Student: The target is an excisionase family DNA-binding protein from Actinomycetes: MSPCDHGDSDPTVALLSVEEAARRLGIGRTVCYRLISAGELESVTVGRLRRVPADAIPEYVSRLRASSRPLVQSAA

The starting antibody Fv, numbered sequentially along each chain, is: VH: QVQLQQSGPGLVKPSQTLSLTCAISGDSSIDDEDFLNWIRQSPSRGLEWLGRILAYDPGANDYALSVKSRITINPDTSKNQFSLQLNSVTPEDTAVYYCARVGQEGNLHLAIWGQGTLVTVSS VL: DIQMTQSPSSLSASVGDRVTITCRASQTRSSKLAWYQQKPGKAPKLLIYAASKLGSGVPSRFSGSGSGTDFTLTISSLQPEDFATYYCQQRGLTITFGQGTKVEIK

Co-folded model of the target and the binder:
């Protein structure tokens, strides 16, 4: 069993590893890093570690759902 | 505190390869999860981002379209450094070159910069 | 690629003046915009991130606003140390900077 069991499935964890964020989004780690680098998925650094705030997941999904519809009228 | 120290030659001949190194010091090392960037600045083009790498996942590396065919950025974790190589340079590549990494979070903006290295491309 | 256009390219101002610099992105950039200050011989210094949030140690006379494609940096009362060049910067898969605005003593 992975030593990160609590982080993988614990809904109270406030800061996710990028791998856990990717898993929760159903995407690969590389894609998740690309979303982070493009500024689409919020991340923070804690020392040398990059983390994704847990509430960034639903926030990103919400924006993705909005962008899948015509956004011109709502953005204006 | 994290500091970036640049080194490399300041004069490069046309058609040669520009090579610079950025050393990371302080409480940090090249970490697999850090985005490491190169930027240059010239009077004619201003500030120009060249590319960024992620040592942990090179599939997340990205390069500016204007240099993508000529640029290589490599980590060297054993020396806690990363490098810039720009092939086939012309005088239009004359610029001050900066390495940079992201700082305090929320949005991955470049808050930690090296001191800059003027590289002149001239015969 | 995203184009960033700053206006004006340069301006002259006196200490105490209110200075406004604008930046227009070729595509919508609501929260991915930063402003940098650069003095001769120095690396750029982050002033504003996320369009409106002050960087660490940045005086409150600096403010950022805007969303979508139009963004503004304001210096409410220009100080002698504020004579510098200012750049906006957007971030996506690529990073692009505006061409800069030089703020000079009148």

Tutor: All structures and binding effects here are predictions from modelled interfaces, not measurements.

Student: What does heavy-chain D57F do? Asp57 in CDR-H2 makes a salt bridge with target Arg29, hydrogen-bonds to Thr30 and rests against Tyr33.

Tutor: Predicted affinity decreases. Phe57 still touches Arg29 and Tyr33, but loses the salt bridge and hydrogen bonds, which ring packing apparently cannot replace.

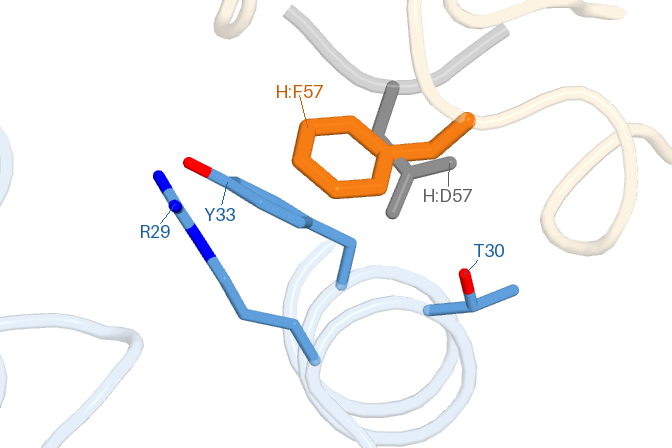
Heavy-chain D57F beside target Arg29, Thr30 and Tyr33, with the old side chain gray, the new one orange and target residues blue. Only one of the repeated predictions is pictured each time, with dashes for its possible hydrogen bonds; the text follows the consensus of the predictions, so the two can differ.

Student: And heavy-chain E33D? Glu33 in CDR-H1 hydrogen-bonds to target Tyr33 and the backbone of Arg50.

Tutor: The swap is computed to be unfavorable. Asp33 still bonds to both, and adds a backbone bond to Arg48, while heavy-chain Tyr56 loses its bond to target Glu19. The shorter side chain may shift the loops, but the contacts offer no clear explanation.

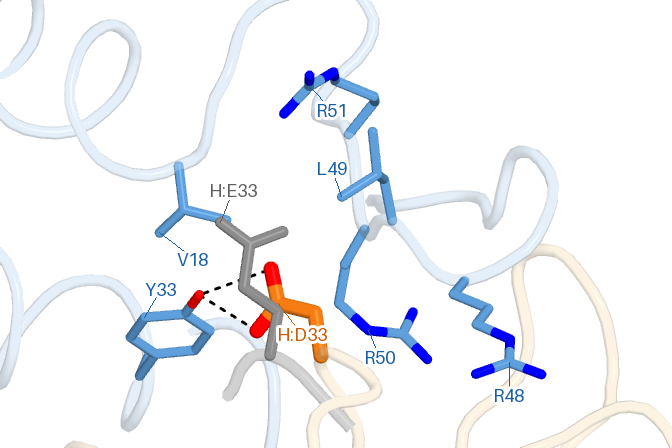
Heavy-chain E33D with target Tyr33, Arg48, Leu49 and Arg50.

Student: What about heavy-chain D57Q, putting a neutral amide in place of the acid that pairs with target Arg29?

Tutor: This is expected to be a weaker binder. Gln57 hydrogen-bonds to Arg29, but the salt bridge and Thr30 bonds vanish, and neighboring heavy-chain Tyr56 loses contacts. Polarity alone seems insufficient.

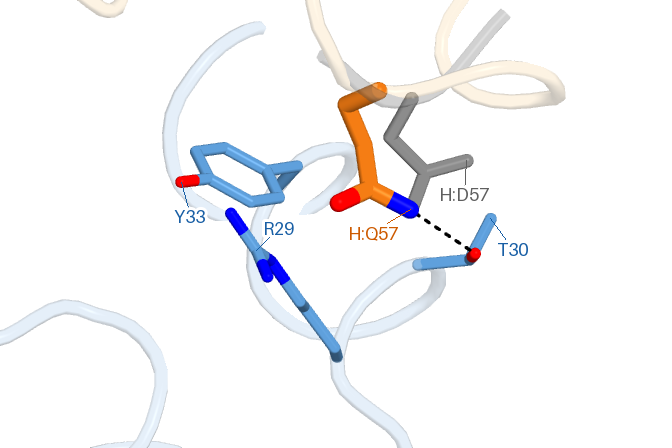
Heavy-chain D57Q with target Arg29, Thr30 and Tyr33.

Student: Heavy-chain Ala60 only grazes target Thr30, Tyr33 and Arg34. How does A60V fare?

Tutor: Predicted affinity is essentially unchanged. Val60 settles against Thr30 and Tyr33, while heavy-chain Tyr56 leaves target Arg29, perhaps cancelling the gain. The starting design remains the reference.

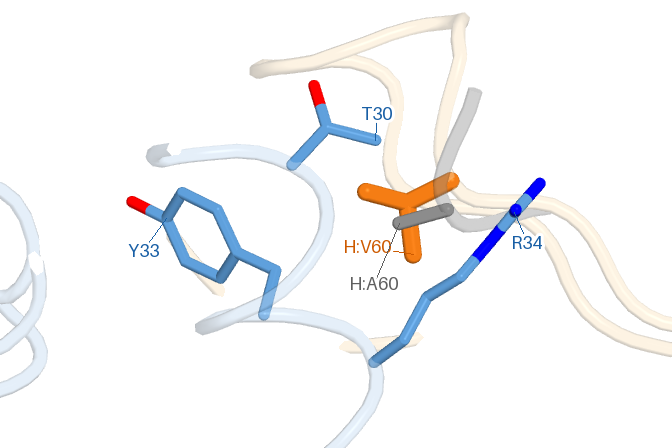
Heavy-chain A60V with target Thr30, Tyr33 and Arg34.

Student: Light-chain Lys32 in CDR-L1 touches target Gly39 and forms a salt bridge with Glu40. What happens with K32Y?

Tutor: The swap is computed to be neutral and is not kept. Tyr32 retains the Gly39 contact without the salt bridge, suggesting that this charge pair is replaceable.

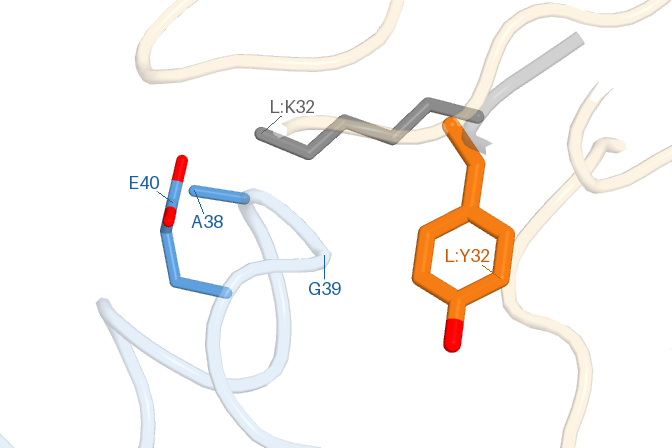
Light-chain K32Y with target Ala38, Gly39 and Glu40.

Student: Next is heavy-chain D57I, at the aspartate bonded to target Arg29 and Thr30.

Tutor: Predicted affinity decreases. Ile57 lies against Arg29 and Tyr33, but a hydrocarbon side chain offers neither charge nor hydrogen bonds, which probably explains the loss.

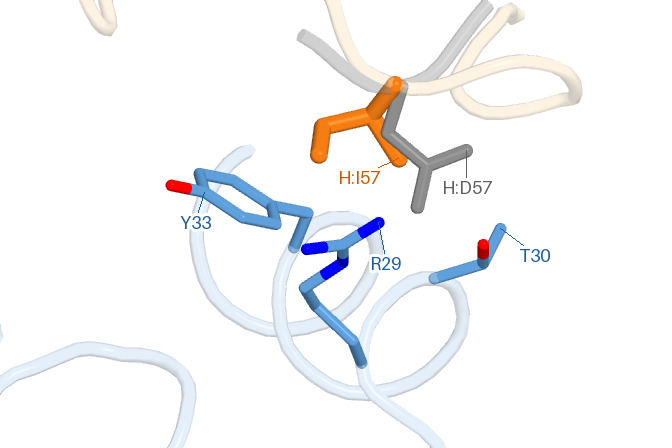
Heavy-chain D57I with target Arg29, Thr30 and Tyr33.

Student: Heavy-chain Phe35 in CDR-H1 leans on target Ser37. What does F35E do?

Tutor: It is expected to be a much weaker binder. The complex has no reliable predicted arrangement, so new contacts are unknown. Plausibly, the swap removes useful packing and puts a charge where it is poorly solvated.

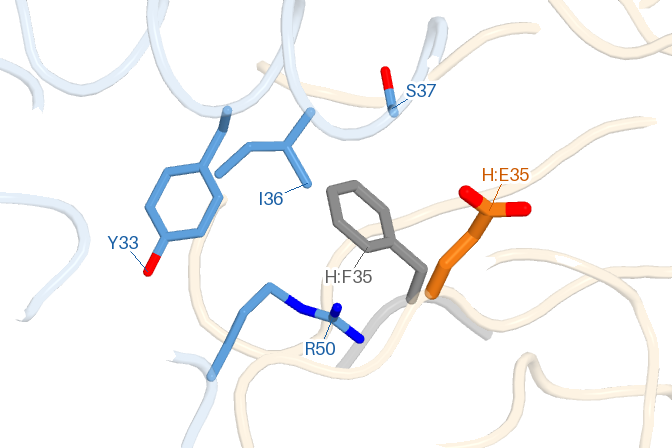
Heavy-chain F35E laid onto the reference's pose, with target Tyr33, Ile36, Ser37 and Arg50.

Student: This step combines heavy-chain A60S/E105N. Ala60 skims target Thr30, Tyr33 and Arg34, and Glu105 in CDR-H3 hardly reaches Thr45.

Tutor: Predicted affinity stays about level, and neither swap is kept. Both new side chains remain at the fringe of the interface, probably too loosely engaged to matter.

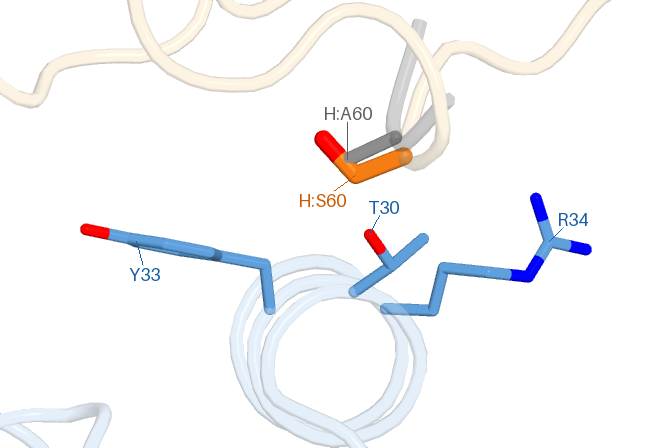
Heavy-chain A60S with target Thr30, Tyr33 and Arg34.

Student: And heavy-chain S28I? Ser28 in CDR-H1 just brushes target Arg48.

Tutor: That is computed to be unfavorable. The variant's placement is uncertain, and so slight an original contact doesn't explain the result. A bulky branched residue might disturb the loop.

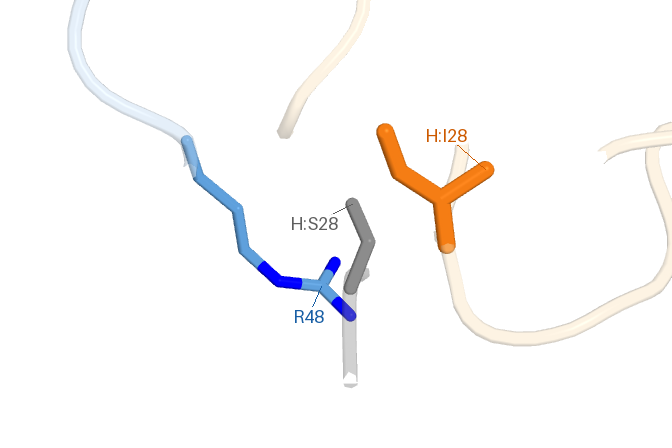
Heavy-chain S28I with target Arg48.

Student: Heavy-chain Gly59 bonds to target Arg34 through its backbone. What about G59S?

Tutor: Predicted affinity decreases. Ser59 hydrogen-bonds to Thr30 instead, while heavy-chain Tyr56 and Asp57 lose contacts. Glycine may allow a CDR-H2 shape that serine disfavors.

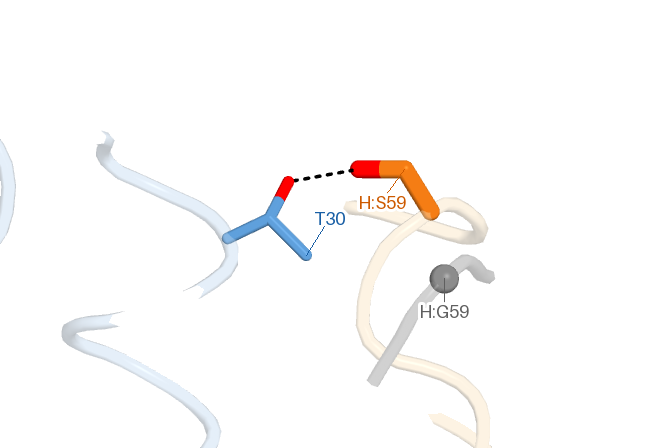
Heavy-chain G59S with target Thr30.

Student: Light-chain Gly92 in CDR-L3 scarcely meets target Ser37 and Ala38. What comes of G92N?

Tutor: The variant is expected to bind about as well as the reference, which stays. Asn92 is equally detached, so its amide seems to find no partner.

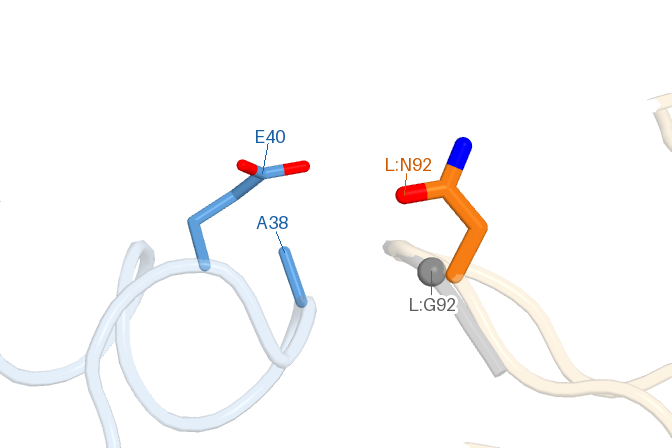
Light-chain G92N with target Ala38 and Glu40.

Student: Its neighbor, light-chain Leu93, rests on target Ala38. How does L93W fare?

Tutor: Predicted affinity increases, and this becomes the reference. Trp93 spans Arg34, Leu35 and Ala38 on the target helix. The broad ring likely buries more surface, outweighing a lost bond between heavy-chain Ser29 and target Arg48.

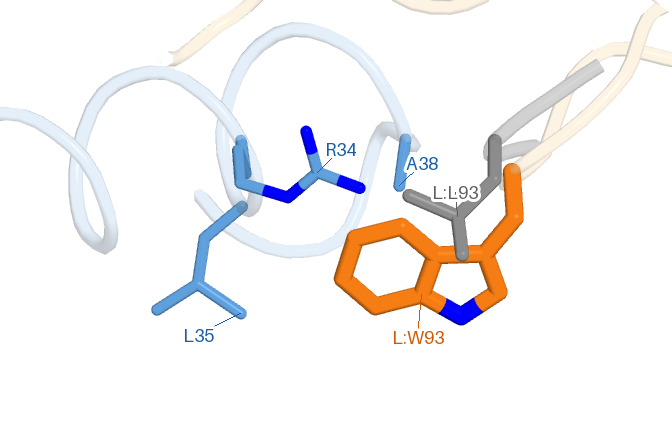
Light-chain L93W with target Arg34, Leu35 and Ala38.

Student: With Trp93 in place, what does heavy-chain D57Y do? Asp57 still bonds to target Arg29 and Thr30.

Tutor: The swap is computed to be unfavorable. Like phenylalanine, Tyr57 touches Arg29 and Tyr33 without either bond. Its hydroxyl appears to be no substitute for a compact carboxylate.

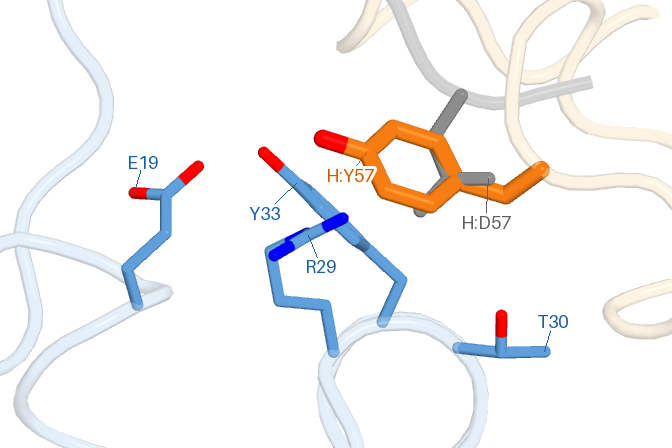
Heavy-chain D57Y with target Glu19, Arg29, Thr30 and Tyr33.

Student: This step pairs heavy-chain E105G with light-chain R91L. Glu105 has no lasting target contact, and Arg91 hydrogen-bonds to the backbone of target Ile36 and Ser37.

Tutor: The result is expected to be a stronger binder, and both swaps enter the reference. Gly105 bonds through its backbone to target Thr45, Leu91 sits against Ala38, and heavy-chain Arg52 picks up a bond to the Ser37 backbone. Glycine may let CDR-H3 approach the target strand, and leucine may suit the nonpolar alanine, but their contributions cannot be separated.

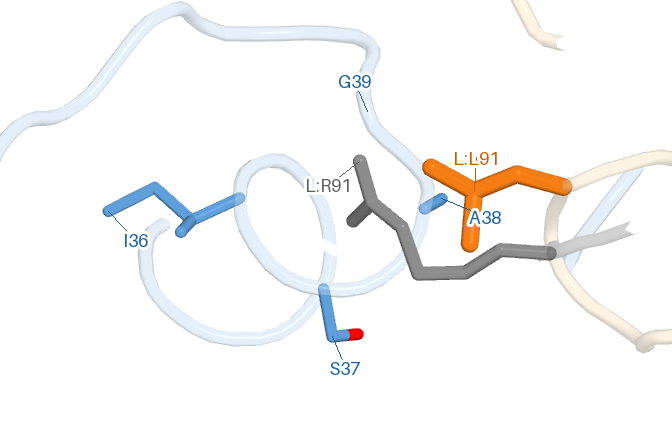
Light-chain R91L with target Ile36, Ser37, Ala38 and Gly39.

Student: What about heavy-chain S29L/D57T? Ser29 now only grazes target Arg48, while Asp57 holds Arg29 and Thr30.

Tutor: Predicted affinity decreases. Leu29 makes a backbone bond to Arg48, but heavy-chain Asp32 trades its Arg48 salt bridge for one with target Arg29. Thr57 hydrogen-bonds to Arg29 and merely touches Thr30. Losing Asp57 fits the earlier pattern, though either swap could contribute.

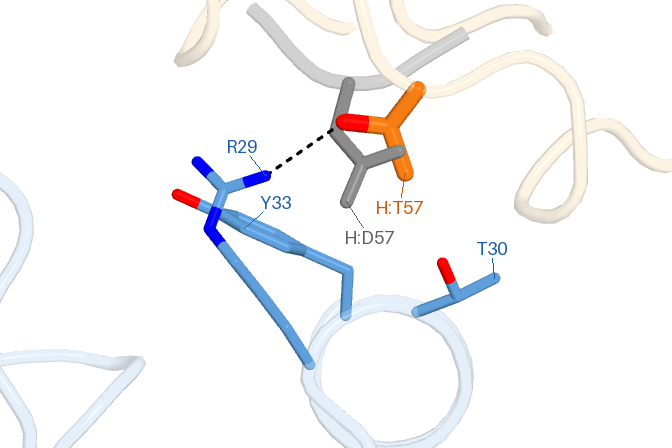
Heavy-chain D57T with target Arg29, Thr30 and Tyr33.

Student: Heavy-chain Asp34 in CDR-H1 forms a salt bridge with target Arg50. What does D34Y do?

Tutor: It is computed to be favorable and joins the reference. Tyr34 hydrogen-bonds to Thr45 and the Gly47 backbone, and lies against Thr45 and Arg48. Packing and bonding together along this strand and loop seem to outweigh the salt bridge.

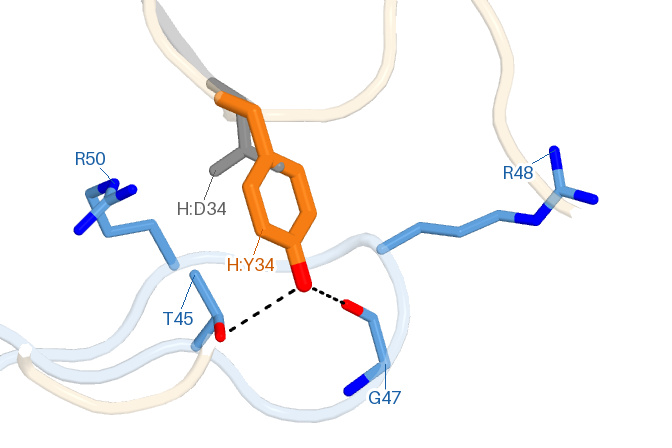
Heavy-chain D34Y with target Thr45, Gly47, Arg48 and Arg50.

Student: Which design is best overall?

Tutor: The one carrying heavy-chain D34Y/E105G and light-chain R91L/L93W. Its modelled interface is confident, and it is expected to be a much stronger binder than the start: VH: QVQLQQSGPGLVKPSQTLSLTCAISGDSSIDDEYFLNWIRQSPSRGLEWLGRILAYDPGANDYALSVKSRITINPDTSKNQFSLQLNSVTPEDTAVYYCARVGQGGNLHLAIWGQGTLVTVSS VL: DIQMTQSPSSLSASVGDRVTITCRASQTRSSKLAWYQQKPGKAPKLLIYAASKLGSGVPSRFSGSGSGTDFTLTISSLQPEDFATYYCQQLGWTITFGQGTKVEIK

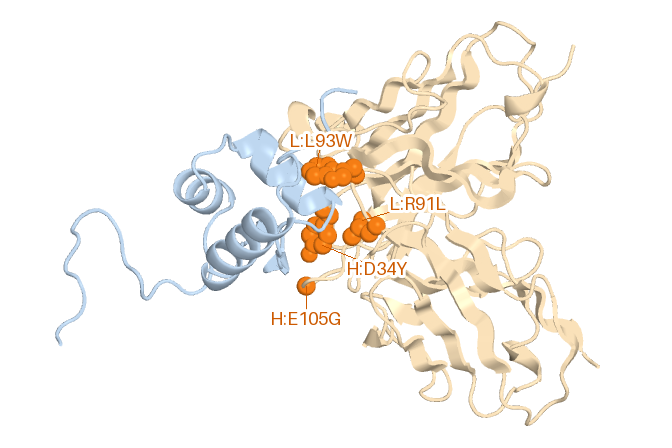
The final complex, with the target pale blue, the binder pale orange and side chains that differ from the start as orange spheres.

Student: So what does this target want from a binder?

Tutor: The predictions favor short acids at particular arginines and aromatic rings on nearby surfaces. On the heavy chain, keep Asp57 for target Arg29 and Thr30, Glu33 for Tyr33 and Arg50, Phe35 against Ile36 and Ser37, and glycine at 59. Heavy-chain Asp32 and Asp62 pair with target Arg48 and Arg34, though neither is varied here.

They also favor light-chain Trp93 over target Arg34, Leu35 and Ala38, heavy-chain Tyr34 along target Thr45 to Arg48, and heavy-chain Gly105 together with light-chain Leu91. Salt bridges differ in value: those at light-chain 32 and heavy-chain 34 can give way to tyrosine, while the one at heavy-chain 57 looks important.

Above all, avoid glutamate at heavy-chain 35. The predictions also disfavor neutral replacements for heavy-chain Asp57, shortening Glu33 and isoleucine at 28, while the modest swaps at heavy-chain 60 and light-chain 92 offer little.